Client: How does a small helical binder grip a surface made largely of loops, where greasy side chains lie among charges and exposed backbone? My target is a blue (type 1) copper domain-containing protein from Flavobacteriales.

The target sequence: MMSCGGSKKDESTPPEIDYSTAPKEDSESSTATPATNNHIVLKAGDDMRYDKTAFTVKAGEEVTLILMNSGEMSKEAMGHNFVLLKPGADASGFANTAASAKATDYIPTDLQSEIIAHTKLLGGKENDQIKFTLEEGSYDFLCSFPGHFATMNGKITAIK

My starting minibinder: SKREELIKAIKREMKIDMKQIAILEEQVEQSDDEELKKILKIQIKYLKKILARLYKILKKLAN

Computed backbone of the complex, before any changes:
């Protein structure tokens, strides 16, 4: 029985407070919702990670997003961007197609219609800012640099 | 238990990096695009360096 005590981290599911499942199940008919923040600073580094992968924004209000590449590697070896896709887009399929789009900094021209907004591709120590406004919904974002999608993706949720 | 939490975090990080390396190695194997393979191999090499460093830290903490 001792081993079940050691794995009881999941039984307590303190992450349940992190709203990974339960808050969405509640349908949130009340106005008691997660805080929204329409000013996003997103960092990405040589470890092929964003520092955050989930955001909640207020729908209908402009979002300002700043991407900061905190790494040191060149754009050619470890470039990072932020690509925000329309609802229903195939994020993994997008990333797969993007890996061949070196000539356009991995923004595939034949899939431009799937993109709401994207930053420039950044090398180490570079920054870029974009602005966009979202209707209520859930939106996938990713880094389109080859090989990065598996560890560099997330969701923006827009709520009223 | 701060030491135990740090050990746990390092192990979790190493597991993510090993999984990422496996994904990238598969992509190298399946690709005929030499430019793409070169970019992927640079990333694999870097991740292996990170893993080696994390392993050294883990050994010191277990000591």

Consultant: It has to cover the greasy parts while finding partners for the polar groups it buries. Every structure and binding change here is computed from modelled interfaces, not measured.

On the binder's first helix, E13 and D17 form salt bridges with target R49, and I16 leans against that arginine. Binder Q20 hydrogen-bonds to the backbone of target G147. On the second helix, Q43 hydrogen-bonds to target H148 and the P146 backbone, Y46 rests on target D46 and M73, and L47 meets target M48.

Client: Is the candidate with L40P and Q43R an improvement over this starting template?

Consultant: No, it's a predicted step backward. In the second helix, L40 loses its packing on target P146, while Q43 gives up its hydrogen bonds and its contact with target M48. Neither new residue finds a lasting partner, and the binder sits differently. Proline may distort the helix and arginine may not fit, but their effects can't be separated.

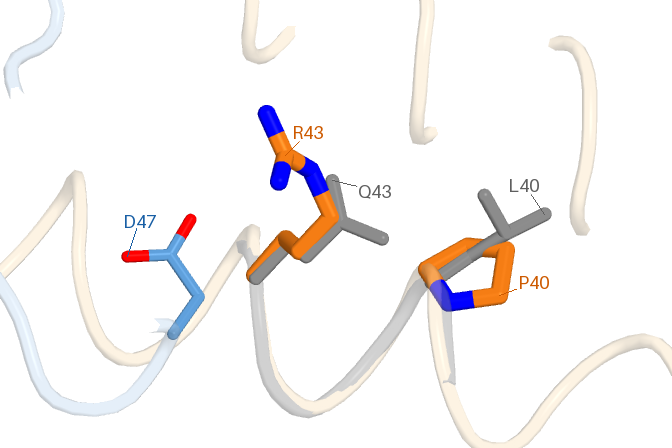
L40P and Q43R near target D47, with the old binder laid onto the new pose, old side chains gray, new ones orange and target residues blue. These views use one predicted model apiece and draw its polar contacts as dashes; the text counts only contacts that most of the models share.

Client: What happens to binding when the binder carries I16W and E35D?

Consultant: It probably deteriorates sharply. In the template, I16 lies against target R49 and E35 pairs with target K102. The candidate has no reliable placement, so its contacts are unknown. Tryptophan could crowd the arginine, or the shorter aspartate could fail to reach the lysine.

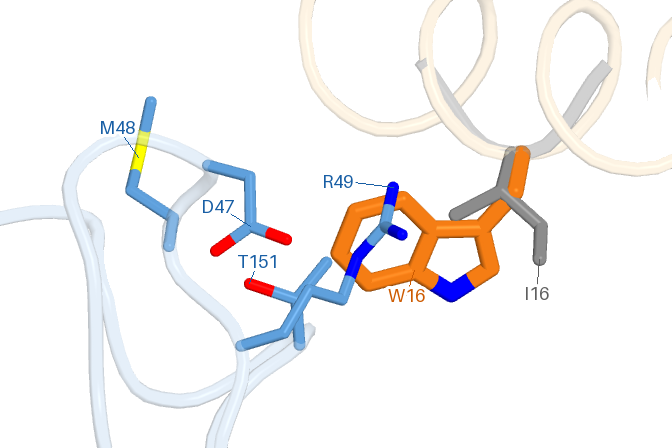
I16W laid onto the earlier pose, with target D47, M48, R49 and T151.

Client: Would you keep A9W or drop it?

Consultant: Keep it; predicted binding improves. A9, in the first helix, has no regular partner, whereas tryptophan spreads over target Y19, T21, A22 and P23 and hydrogen-bonds to the T21 backbone. The binder shifts, bringing its K49 onto target P15 and its R53 and L54 onto target I17. The broad ring seems to recruit the target's N-terminal stretch. This becomes the template.

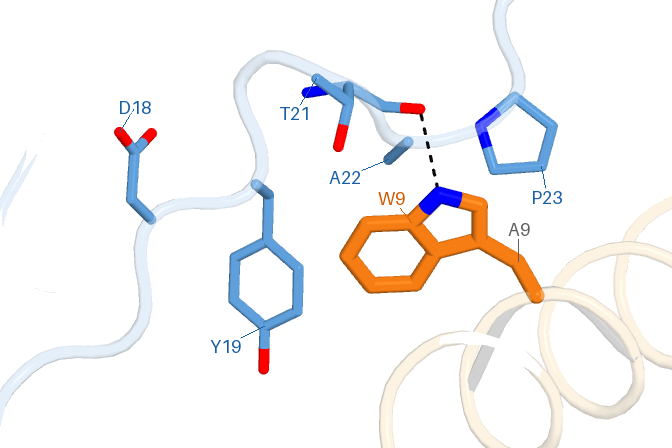
A9W with target Y19, T21, A22 and P23, the old binder laid onto the new pose.

Client: I only have budget for candidates that improve binding. Does L6Y qualify?

Consultant: It doesn't; modelled binding is about flat. Neither residue holds onto the target from this spot early in the first helix. The pose shifts and some contacts with target P15, I17 and T21 go, apparently at little cost.

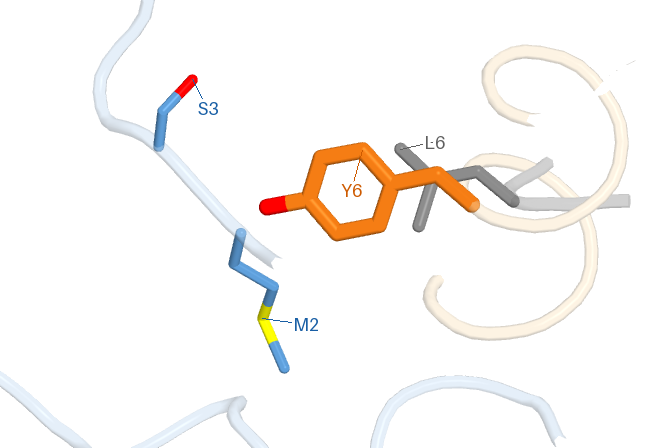
L6Y with target M2 and S3.

Client: Is binding worse or better with L47F?

Consultant: Far worse, by prediction. Binder L47 nestles against target M48, and with phenylalanine no dependable arrangement emerges. A rigid ring may be too large for a space that suits leucine.

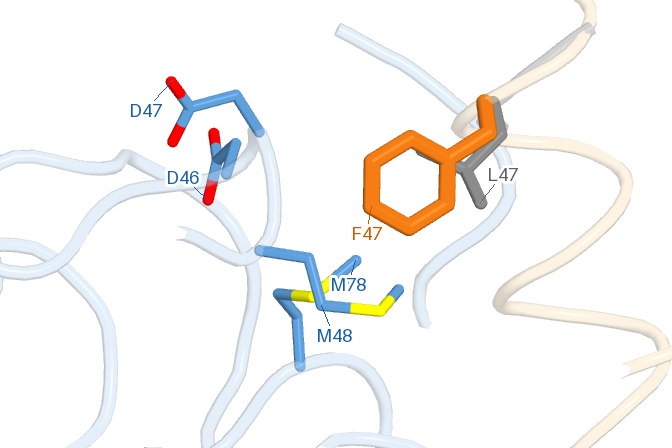
L47F laid onto the earlier pose, with target D46, D47, M48 and M78.

Client: Is Q20S an improvement over the template?

Consultant: No, it's predicted to be a large step backward. Binder Q20 lies against target M48 and T151 while bonding to the G147 backbone. The candidate can't be placed with confidence, but serine is plausibly too short to do the same jobs.

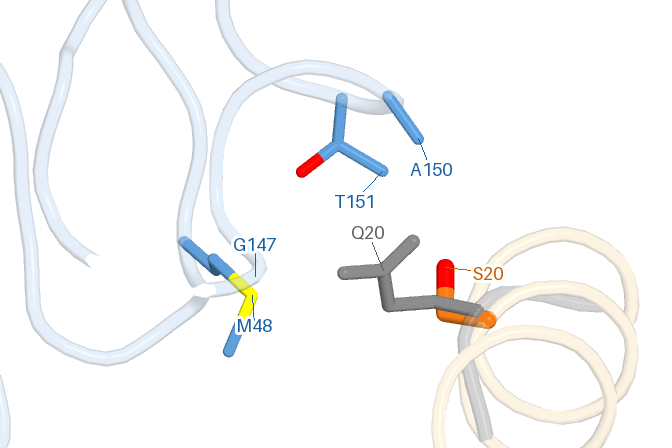
Q20S laid onto the earlier pose, with target M48, G147, A150 and T151.

Client: What happens to binding with I57K?

Consultant: It probably stays level. Late in the second helix, I57 only grazes target I17 and Y19, and lysine makes no persistent contact, so there seems little to lose. The template keeps isoleucine.

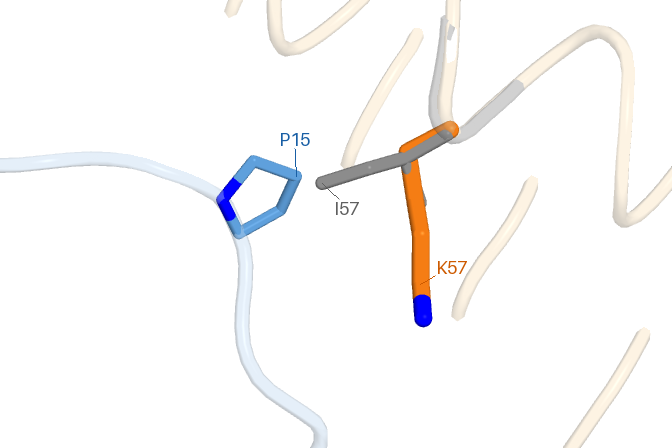
I57K with target P15, the old binder laid onto the new pose.

Client: Would you keep or drop D17T with K38E?

Consultant: Drop it; computed binding suffers. Threonine loses D17's salt bridge to target R49, while binder position 38 has no stable contact before or after. Binder Q20 also leaves target M48 and G147, bonding to the D47 backbone instead, and binder L24 settles on M48. The lost charge pair is the likelier cause, though K38E may contribute.

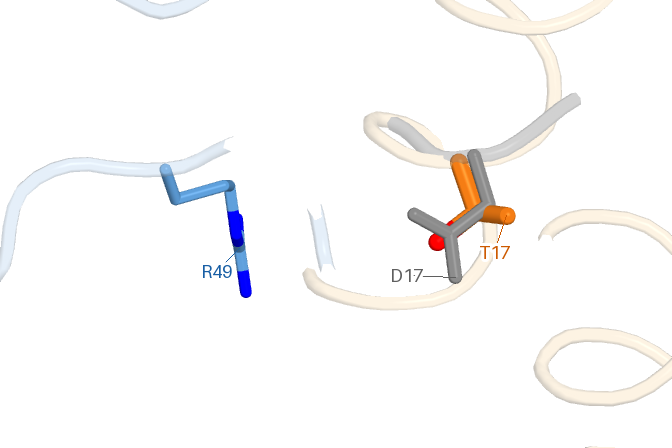
D17T with target R49.

Client: Does E5V with Y46H qualify for my budget?

Consultant: It qualifies; predicted binding goes up greatly. Binder E5 just brushes target P23, and valine has no steady partner. At binder position 46, histidine keeps tyrosine's packing on target D46 and M73, lets go of P15 and adds a hydrogen bond to the D46 backbone. As the pose shifts, binder K49 and R53 release target P15 and I17. The compact ring's new bond is a plausible explanation, but neither replacement is tested alone. Both join A9W in the template.

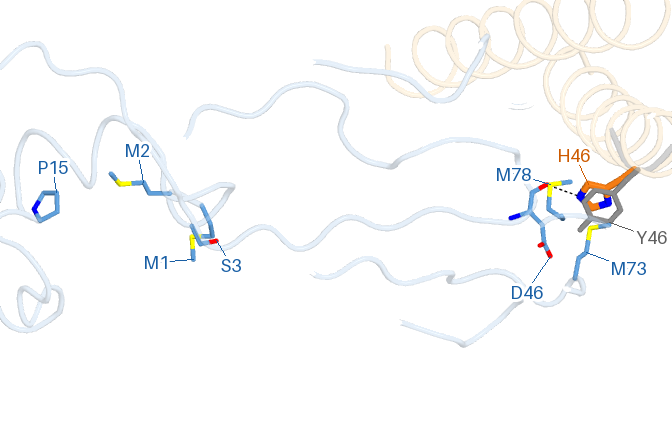
Y46H with nearby target residues, including P15, D46, M73 and M78.

Client: Is binding worse or better with Q20I?

Consultant: Much worse in the model. Isoleucine still touches target T151 but loses M48, and its side chain can't hydrogen-bond to G147. Binder Q43 and L47 also come off M48, suggesting that glutamine helps seat the other helix too.

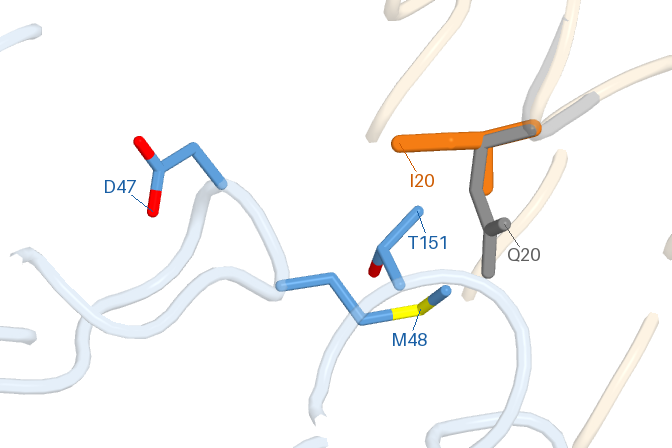
Q20I with target D47, M48 and T151, the old binder laid onto the new pose.

Client: Is L6Y with L61A an improvement over the template?

Consultant: No, it's predicted to be on par. In a shifted pose, tyrosine reaches target P14, where leucine has no regular contact, but without evident benefit. Position 61, near the binder's end, stays unengaged either way.

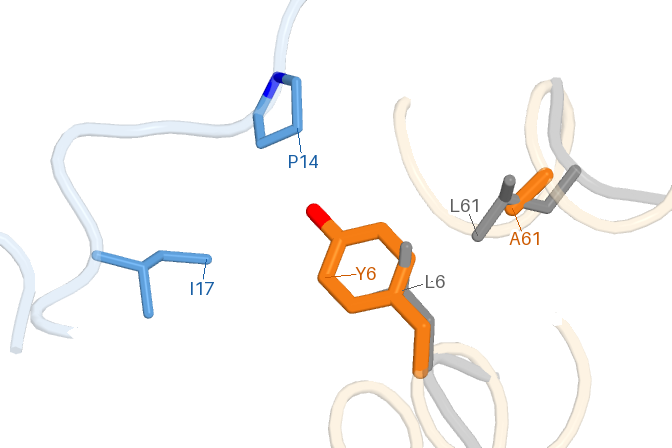
L6Y and L61A with target P14 and I17, the old binder laid onto the new pose.

Client: What happens when the binder carries L6Y and Q20I together?

Consultant: Binding probably deteriorates badly. Binder position 6 remains unengaged. This time I20 keeps glutamine's packing on target M48 and T151, and binder I23 gains target A150. Yet the G147 bond is missing again, and binder Q43 again leaves M48. Greasy contact alone apparently can't replace glutamine.

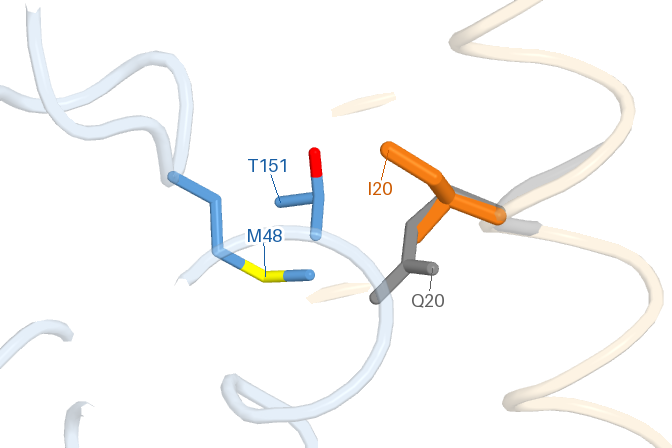
Q20I with target M48 and T151, the old binder laid onto the new pose.

Client: Would you keep or drop L6Y with L47F?

Consultant: Drop it; expected binding suffers heavily. Binder Y6 picks up target A22, and F47 touches target D47 as well as M48. But the binder shifts, and its I16 and D17 lose their hold on target R49, which may outweigh those gains.

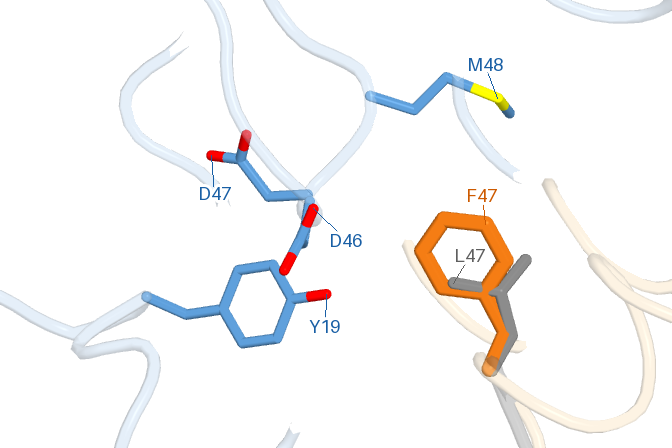
L47F with target Y19, D46, D47 and M48, the old binder laid onto the new pose.

Client: Does L47F alone qualify for the budget, now that the template has H46?

Consultant: It doesn't; predicted binding falls steeply. The ring again adds target D47 to leucine's M48 contact, and binder I16 and D17 again lose target R49. Binder I50 also leaves D47. So the damage doesn't need L6Y, and I infer that extra bulk on the second helix levers the first out of position.

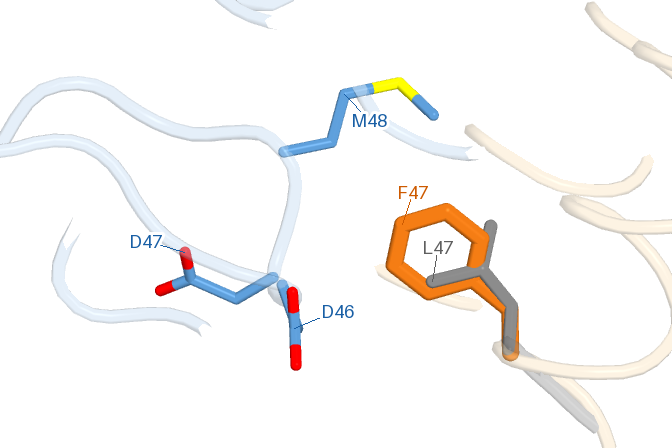
L47F with target D46, D47 and M48, the old binder laid onto the new pose.

Client: Is binding worse or better with K60A?

Consultant: Neither; the prediction is essentially unchanged. Near the end of the second helix, neither lysine nor alanine engages the target. A shift brings binder Q43 against target F145, with no clear gain.

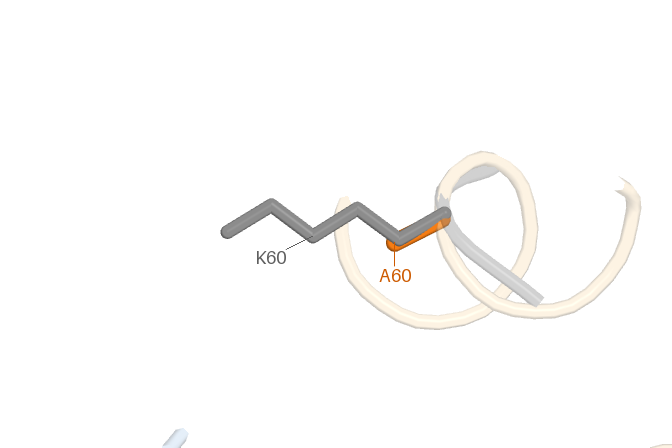
K60A, the old binder laid onto the new pose, with no target residue near enough to draw.

Client: Is V5R with I57Q an improvement over the template?

Consultant: No, computed binding is on par. The pose moves, but neither binder position has a lasting contact before or after, which may be why polar side chains are tolerated.

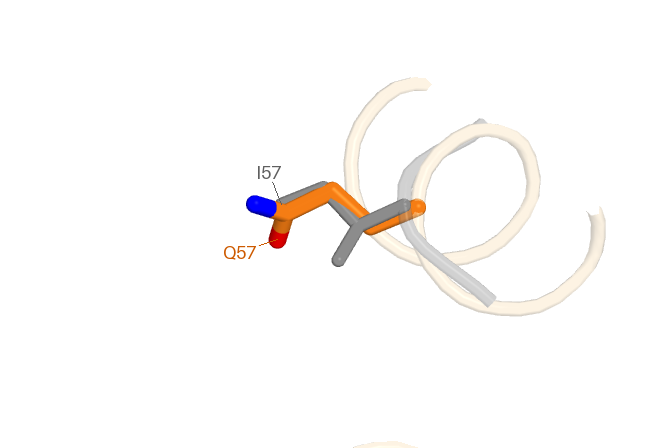
I57Q, the old binder laid onto the new pose, with no target residue near enough to draw.

Client: Which design comes out best overall?

Consultant: The one carrying E5V, A9W and Y46H. It is predicted to bind far better than the start, with a confidently modelled interface.

Its sequence: SKREVLIKWIKREMKIDMKQIAILEEQVEQSDDEELKKILKIQIKHLKKILARLYKILKKLAN

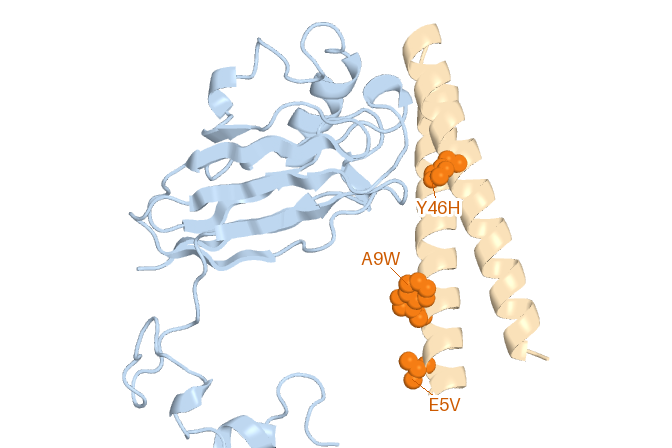
The whole final complex, target pale blue and binder pale orange, with the E5V, A9W and Y46H side chains as orange spheres.

Client: So what does this target want from a binder?

Consultant: The predictions favor polar side chains that reach the target's loop backbone: binder Q20 to G147, Q43 to P146 and also to H148, and H46 to D46. The evidence is firmest for Q20, since the other two change only in paired replacements.

Around those bonds they favor moderately sized aliphatic residues, with binder L47 on target M48. Binder L24, L36, I39 and I50 cover target G147, P146, F145 and D47, respectively, though no candidate varies them. The favored design also surrounds target R49 with I16 and the acidic E13 and D17, and pairs E35 with target K102. Tryptophan at binder position 9 helps when introduced, but its contacts don't persist in the final interface, so its role there is uncertain.

Avoid a short or purely greasy side chain at binder position 20 and phenylalanine at 47. With less certainty, avoid bulk at 16, losing the charge at 17, shortening 35, proline at 40 and arginine at 43. Expect little from positions 6, 57, 60 and 61, where the replacements tried leave predicted binding about level.